# Substitutions in a minibinder against the 4'-phosphopantetheinyl transferase gsp

The starting design was a 63-residue minibinder that laid its second helix across the 4'-phosphopantetheinyl transferase gsp of Aneurinibacillus migulanus, with further contacts from both ends of its chain.

Target: MIEMLFVKVPNEIDRHVFNFLSSNVSKEKQQAFVRYVNVKDAYRSLLGELLIRKYLIQVLNIPNENILFRKNEYGKPFVDFDIHFNISHSDEWVVCAISNHPVGIDIERISEIDIKIAEQFFHENEYIWLQSKAQNSQVSSFFELWTIKESYIKAIGKGMYIPINSFWIDKNQTQTVIYKQNKKEPVTIYEPELFEGYKCSCCSLFSSVTNLSITKLQVQELCNLFLDSTFSENNNF

Starting design: KLDVDKLIEILRELLKDPANRIQAVILYKALFRMYVTFTPDQKKDFEEAAEEVAALYLADTEY

In silico complex, binder last:
């Protein structure tokens, strides 16, 4: 099973909410937020970590103070518990995937780009497939491929080590297939259609995943997670 | 063949105008996923451009 959690980024930043939620992550992460040019980017990063903390607290019953985020040698975040996760955000959405197997997730807002970038960076078969699409569908099809490829690379968790053109996504099959060195990769791919104007893909390195559990959250639910003590009776938020 | 030097130049040009953010981020991510194929000089040049992108636009989600 893969657990997917997601939250919409508020249009306006409530600074009191941001500060309160920030107090629940490490001091190191809090100090990193000062370095962001755009505070909304810091908020997306914060919300992504809090989705993982929510799962660990509520499902695995781990106290928040016992949750330590680490990075592997390639920069992928992990925790010292027997779970895998991955985080992505684009514009108004923050998403994560959580699994007992290595997992990746990617979300991108569909935006006008020059699809000739795919000729340069994607596998030849993928560019041929893109060119076969109706002109008004080519940009969305680019992001369809892009998010699948990113979710696969992020599931492997080796950062810059895996060239994006070293494998290809075959969309001409009854189910999406990944080919690497002429072999089918043993993966499970989900492409939830929950985000109008976006593409989102989730990839597990376990080929026998049977379902995706999807949970939408509000920022207030994250606030409530950390207000489950007597503090809320005396605080002014 | 990928013309890495020209693509890094295009990335730096895109970064001059916030209206190009989406194109700049996509190009950055594509270059990031080809990094292992770069020459040492190209790796150095990309790493300098990557600092600019991180300072302007990115959270830590590409790993």
């Amino acid at each position: 099973m893969i657990e997917m959690l997601f939250v919409k980024v508020p249009n306006e930043i409530d600074r009191h909410v941001f500060n309160f939620l920030s107090s629940n992550v490490s001091k190191e992460k809090q100090q990193a937020f000062v370095r962001y040019v755009n505070v909304k980017d810091a908020y997306r990063s914060l919300l992504g970590e809090l989705l993982i903390r929510k799962y660990l607290i509520q499902v695995l019953n781990i106290p928040n103070e016992n949750i330590l985020f680490r990075k592997n040698e390639y920069g992928k975040p992990f925790v010292d518990f027997d779970i895998h996760f991955n985080i992505s955000h684009s514009d108004e959405w923050v998403v994560c995937a959580i699994s007992n197997h290595p997992v990746g997730i990617d979300i991108e807002r569909i935006s006008e780009i020059d699809i000739k970038i795919a000729e340069q960076f994607f596998h030849e078969n993928e560019y041929i497939w893109l060119q076969s699409k109706a002109q008004n569908s080519q940009v969305s099809s680019f992001f369809e491929l892009w998010t699948i490829k990113e979710s696969y690379i992020k599931a492997i968790g080796k950062g810059m080590y895996i060239p994006i053109n070293s494998f290809w996504i075959d969309k001409n099959q009854t189910q999406t297939v990944i080919y690497k060195q002429n072999k089918k990769e043993p993966v499970t791919i989900y492409e939830p259609e929950l985000f109008e104007g976006y593409k989102c893909s989730c990839c597990s390195l376990f080929s026998s995943v049977t379902n995706l559990s999807i949970t939408k959250l509000q920022v207030q639910e994250l606030c409530n997670l950390f207000l489950d003590s007597t503090f809320s009776e005396n605080n002014n938020f | 063949k990928l013309d890495v030097d020209k693509l890094i130049e295009i990335l730096r040009e895109l970064l001059k105008d916030p209206a190009n953010r989406i194109q700049a981020v996509i190009l950055y991510k594509a270059l990031f996923r080809m990094y292992v194929t770069f020459t040492p000089d190209q790796k150095k040049d990309f790493e300098e451009a990557a600092e600019e992108v991180a300072a302007l636009y990115l959270a830590d989600t590409e790993y």

Helix 2 met a hydrophobic surface including target I117, F121 and W146, as well as the target loop from G159 to N165. Binder R21, K29 and R33 formed salt bridges with target D41, E108 and E150, respectively. All structures and binding effects described here were computed, not measured.

## I22N + L27V + L58V

Binder I22 rested on target S111 and L27 on target I117 and F121, while L58, in the binder's tail, grazed target Y36. The combination was a predicted loss for binding. N22 kept its contact and V58 had none, while V27 scarcely reached its partners. Valine may have been too short at 27, although its effect was not isolated.

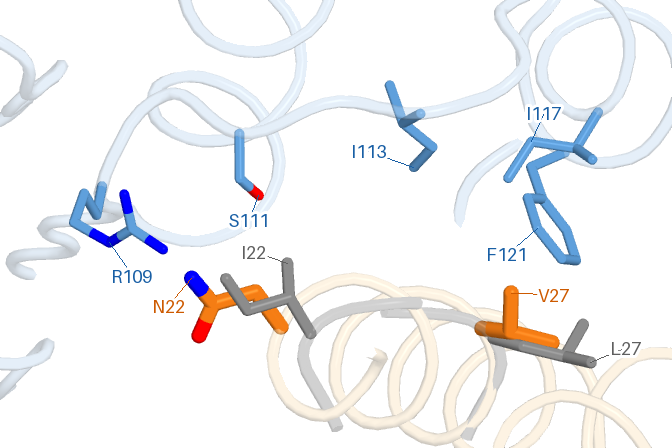
I22N and L27V near target S111, I117 and F121, with old side chains gray, new ones orange and target residues blue. Only one of the repeated predictions is pictured each time, with dashes for its possible hydrogen bonds; a bond that most other predictions lack is treated as absent in the text.

## L27W

Tryptophan replaced the helix 2 leucine lying against target I117 and F121. The binder bearing L27W was predicted to stick worse than the best design so far. W27 kept both partners, but binder I26 left target W146, suggesting that the bulky ring disturbed neighboring packing.

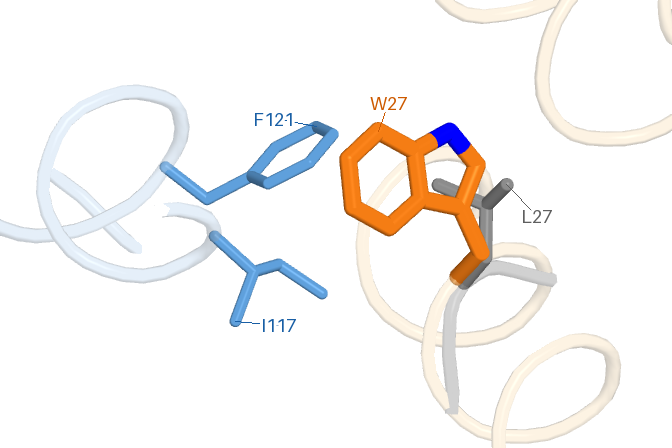
L27W beside target I117 and F121.

## V36Y + A59W + T61S

Binder V36 touched target Y161 and P163; in the tail, A59 met target Y36 and T61 brushed target H89 and K154. On this prediction, the substitutions would leave binding about the same. The new tyrosine retained only target Y161, W59 found no steady partner, and the S61 backbone hydrogen-bonded to target K154. Gains and losses may have balanced.

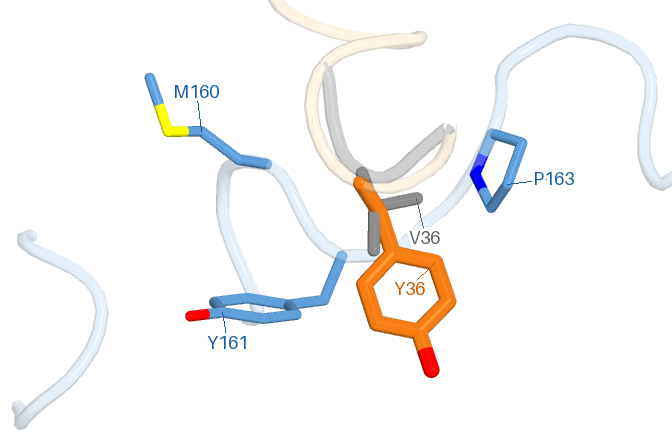
V36Y beside target M160, Y161 and P163.

## I22A

Early in helix 2, I22 lay against target S111. With alanine there, modelled engagement with the target was preserved. A22 only skimmed the serine, so this contact probably contributed little.

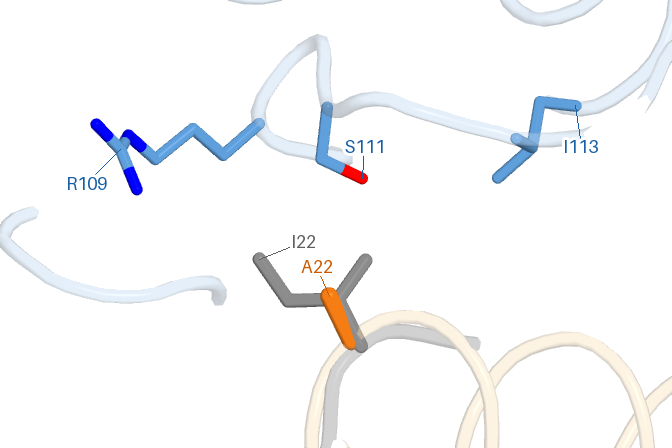
I22A near target R109, S111 and I113.

## M34H + T61H + Y63K

Binder M34 nestled among target F121, P163, I164 and N165, T61 grazed target H89 and K154, and the terminal Y63 covered target Y74 to K76. These substitutions were a large predicted loss for binding. H34 hydrogen-bonded to the target I164 backbone but packed less widely, H61 bonded to target Y36, and K63 kept only target G75. Polar contacts apparently could not replace the lost packing.

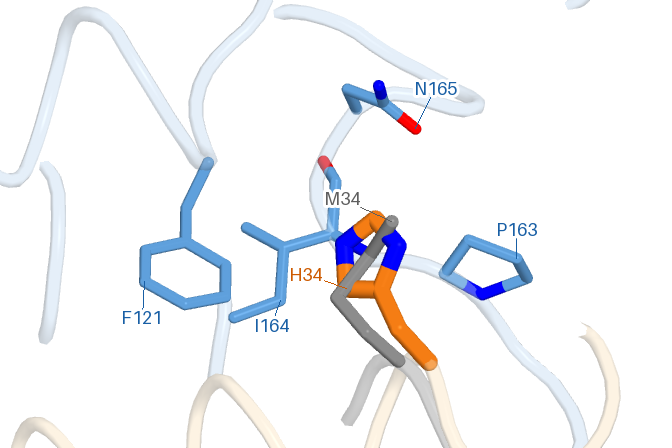
M34H among target F121, P163, I164 and N165.

## Y35W

Y35, on helix 2, leaned on target M160. The binder bearing Y35W was expected to stick about as well as the best design so far. W35 also reached target Y161, but binder I26 lost target F142 and W146, possibly cancelling the benefit.

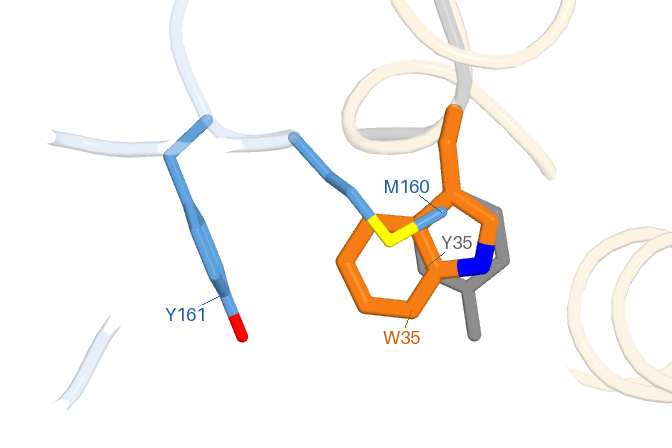
Y35W beside target M160 and Y161.

## R21Q + R33V + V36W

Binder R21 and R33 paired with target D41 and E150, and V36 touched target Y161 and P163. As modelled, these substitutions would make binding much weaker. The binder shifted, with V33 against target I153 and G159, W36 against target M160 and Y161, and Q21 unengaged. Removing both salt bridges was a plausible cause.

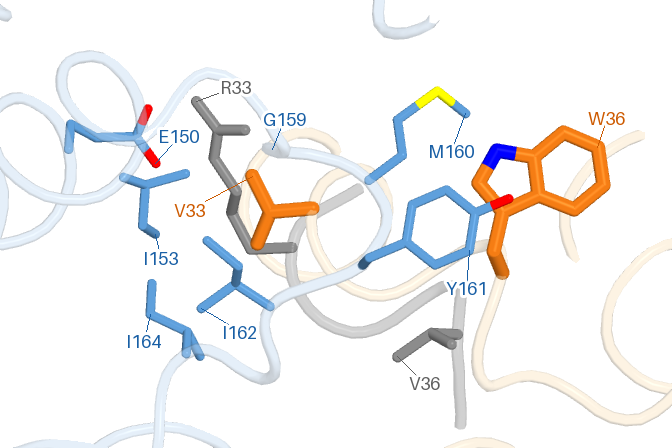
R33V and V36W near target E150, I153, M160 and Y161.

## L27W + Y35L + Y63W

Binder L27 contacted target I117 and F121, Y35 target M160, and Y63 target Y74 to K76. With all three replaced, predicted engagement was severely impaired. W27 and L35 kept their partners, while W63 lay against target K76, K154 and G159. L27W, unfavorable alone, probably explained part of the decline.

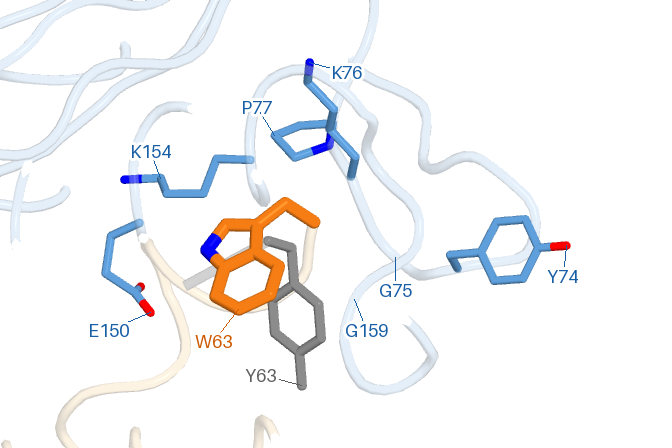
Y63W near target G75, K76, K154 and G159.

## R33M + T61R

Binder R33 bridged to target E150, and T61 lightly touched target H89 and K154. The pair was a large computed loss for binding. M33 preserved packing but lacked the salt bridge and the hydrogen bond to target G159. R61 paired with target E49 but approached target K29 and K71. Lost polar bonds, charge repulsion or both could have been responsible.

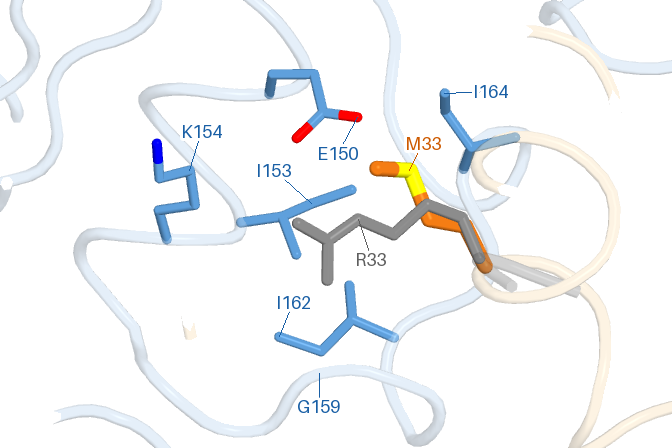
R33M beside target E150, I153 and I164.

## Y35Q + A55W + Y63Q

Binder Y35 met target M160, A55 on helix 3 grazed target V37, and Y63 covered target Y74 to K76. This mutant was predicted to hold the target less well than the best design so far. Q35 retained its partner, W55 reached target R35 and Y36, and Q63 met target K76 and P77. Binder R21 lost its salt bridge, which may have mattered alongside the missing tyrosine rings.

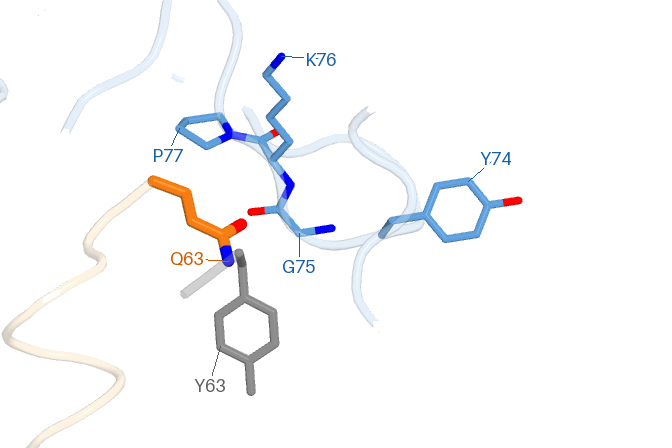
Y63Q near target Y74 to P77, with the old binder laid onto the new pose.

## M34W + Y35I + Y63W

Binder M34 sat between target F121 and the P163 to N165 stretch, Y35 on target M160, and Y63 on target Y74 to K76. On this prediction, the substitutions would make binding far weaker. The pose moved, and although W63 made broad contacts, neither W34 nor I35 held the target. Tryptophan may not have fitted the methionine's space.

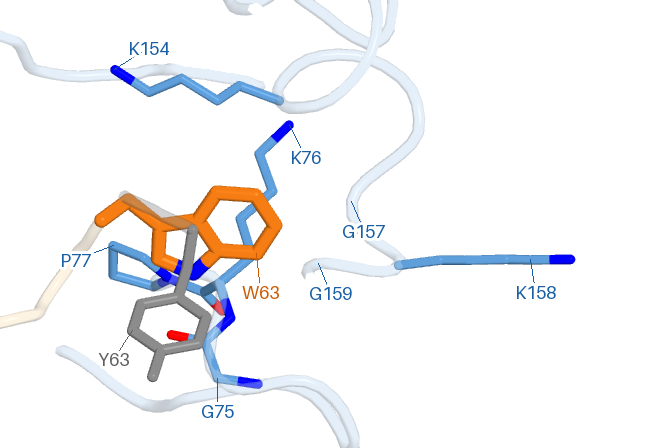
Y63W among target G75, K76, P77, K154, G157 and G159.

## L58F

In the binder's tail, L58 made only glancing contact with target Y36. With phenylalanine there, engagement was expected to be impaired. F58 brushed target H89 instead, and the contacts offered no clear explanation.

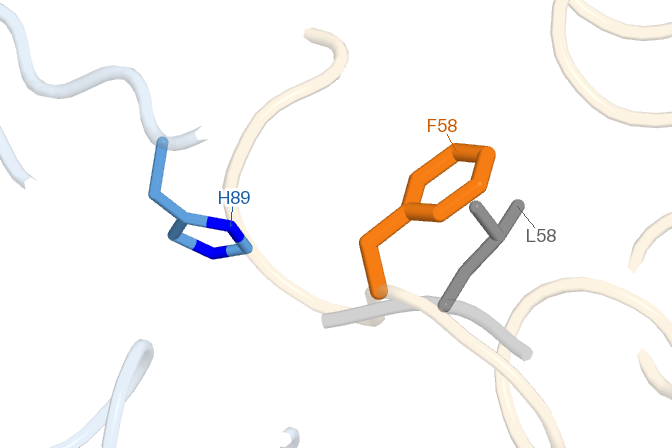
L58F near target H89.

## D60S

Binder D60, also in the tail, hydrogen-bonded to target S45. D60S was a predicted loss for binding. The shorter serine lost that bond and merely grazed target H89, perhaps loosening the tail.

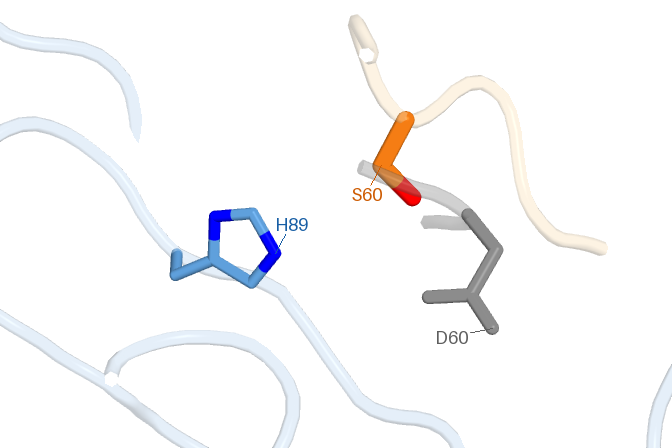
D60S near target H89, with the old binder superimposed on the new pose.

## R21Y + R33W

Aromatic residues replaced the binder arginines paired with target D41 and E150. The resulting binder was predicted to stick far worse than the best design so far. Y21 had no stable contact, whereas W33 hydrogen-bonded to target E150 and packed against target I153, G159, M160 and I164. The lost charge pairs or the indole's bulk might have been at fault.

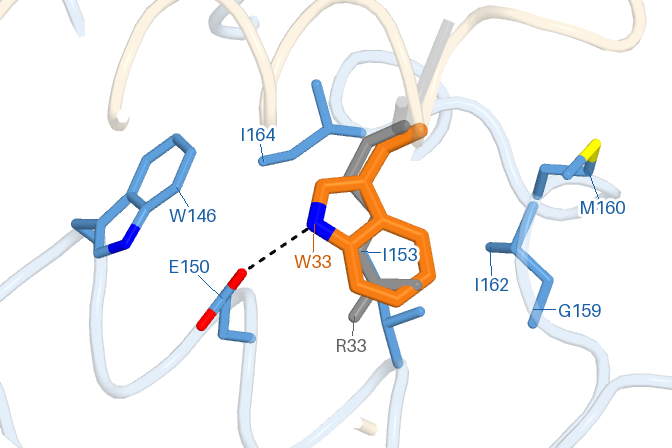
R33W near target E150, I153, G159, M160 and I164.

## L27F

Binder L27 spanned target I117 and F121. By the calculation, L27F would make binding weaker. F27 retained only I117, and the binder's I26 lost target W146 while its R21 lost target D41. As with tryptophan, an aromatic ring seemed to fit less well than leucine.

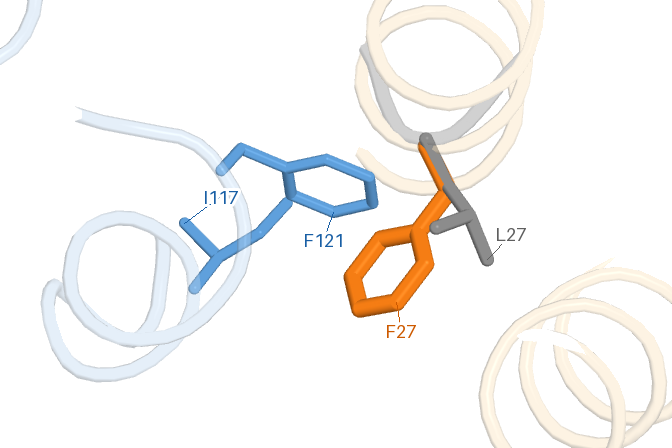
L27F beside target I117 and F121.

## I26L + A30L

One turn apart on helix 2, I26 touched target F142, F143 and W146, and A30 touched target F121 and W146. With both changed to leucine, predicted engagement was enhanced, and this mutant became the best design so far. Both kept their partners, with L26 adding target I113 and L30 adding target I117. Together they probably filled the hydrophobic surface more completely.

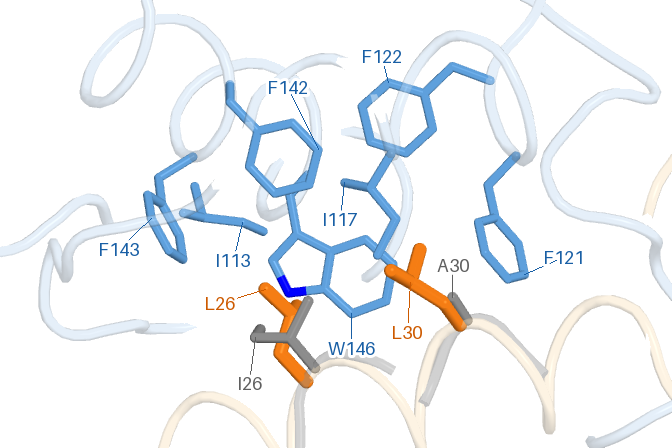
I26L and A30L against target I113, I117, F121, F142, F143 and W146.

## R33Y

In the double-leucine design, R33 still paired with target E150 and lay against target I153 and I164. R33Y was a predicted gain for binding and was carried forward. Y33 hydrogen-bonded to E150 and added packing against target W146 and G159. A positive charge thus appeared unnecessary here, perhaps because the hydroxyl satisfied the carboxylate while the ring suited its nonpolar surroundings.

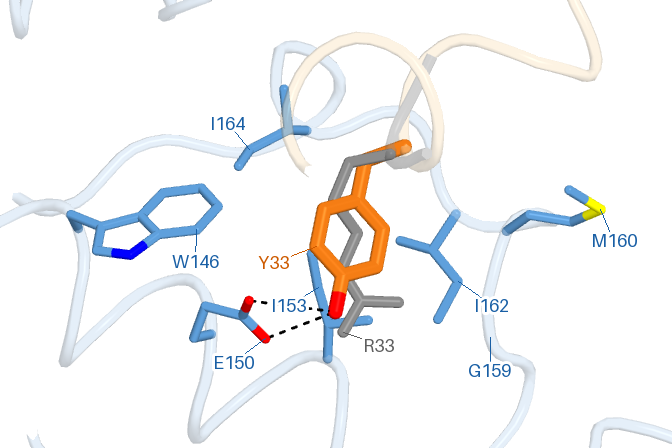
R33Y among target W146, E150, I153, G159 and I164.

## L7M + K29F + L58Y

Binder L7, on helix 1, touched target F121; K29 paired with target E108 and lay along target W146; L58 now rested on target R35 and Y36. This mutant was predicted to stick far worse than the best design so far. Its placement was too uncertain for contacts to be read. Loss of the lysine's salt bridge was a reasonable but unproven explanation.

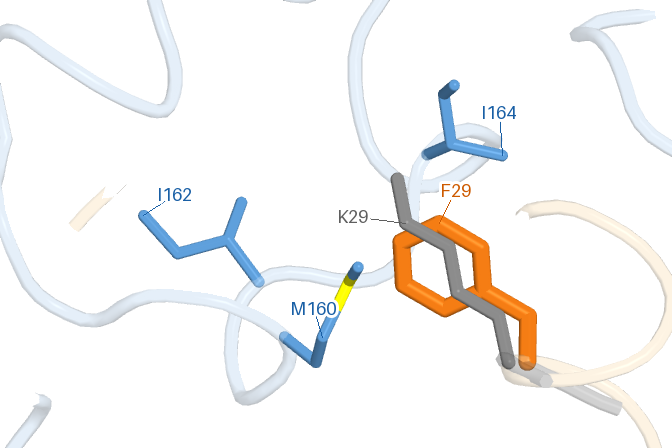
K29F with target M160, I162 and I164, the old binder overlaid on the new pose.

## L7Q + Q23K + L58P

Binder L7 contacted target F121, Q23 on helix 2 hydrogen-bonded to the target E112 backbone, and L58 met target R35 and Y36. On this prediction, the substitutions would make binding stronger, and they were kept. Q7 stayed on F121 and hydrogen-bonded to target Q120, K23 only brushed E112, and P58 retained target Y36. The new bond or a stiffer tail may have helped, but no substitution could be credited alone.

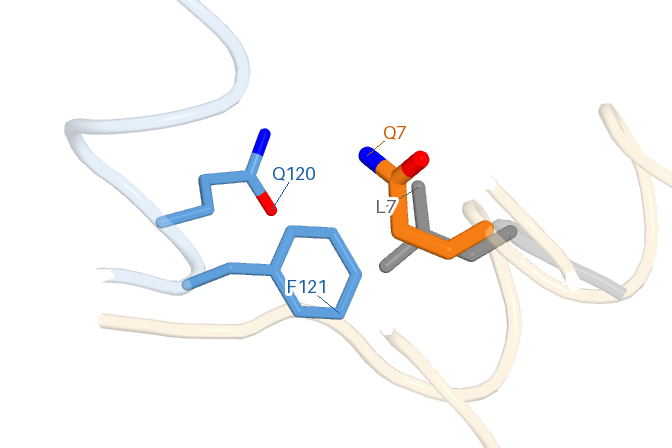
L7Q beside target Q120 and F121.

## The final design and what the target wants

The best design overall carried L7Q + Q23K + I26L + A30L + R33Y + L58P. Its interface was confidently modelled, and its predicted binding was far better than that of the start.

Final design: KLDVDKQIEILRELLKDPANRIKAVLLYKLLFYMYVTFTPDQKKDFEEAAEEVAALYPADTEY

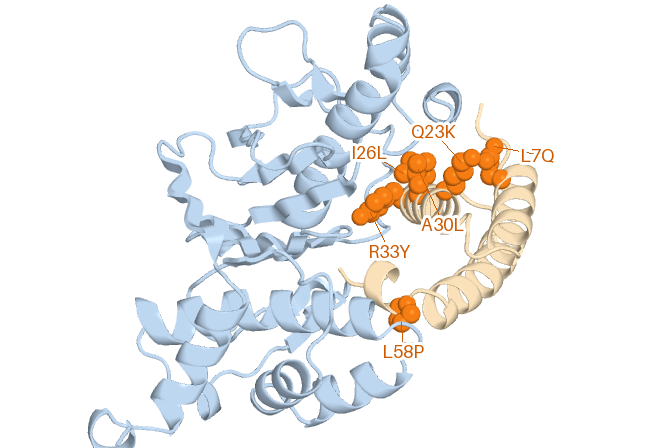
The final complex, with the target pale blue, the binder pale orange and side chains that differ from the start as orange spheres.

The predictions favored an interface carried by helix 2, with leucines at binder positions 26, 27 and 30 covering target I117, F121, F142 and W146. At binder position 33 they favored tyrosine, which combined packing with a hydrogen bond to target E150. They also supported keeping a flexible methionine at 34 and positive charges at 21 and 29, opposite target D41 and E108, although that evidence came from combined substitutions.

At the binder's edges, the preferred design had glutamine at 7, proline at 58, aspartate at 60 and tyrosine at 63, while alanine at 22 and tryptophan at 35 were tolerated. The clearest choices to avoid were tryptophan or phenylalanine at 27, phenylalanine at 58 and serine at 60. Combined mutants also argued against valine, methionine or tryptophan at 33 and histidine or tryptophan at 34. Overall, the predictions favored closely fitted hydrophobic side chains along the central helix, with polar partners for the target's nearby acidic residues.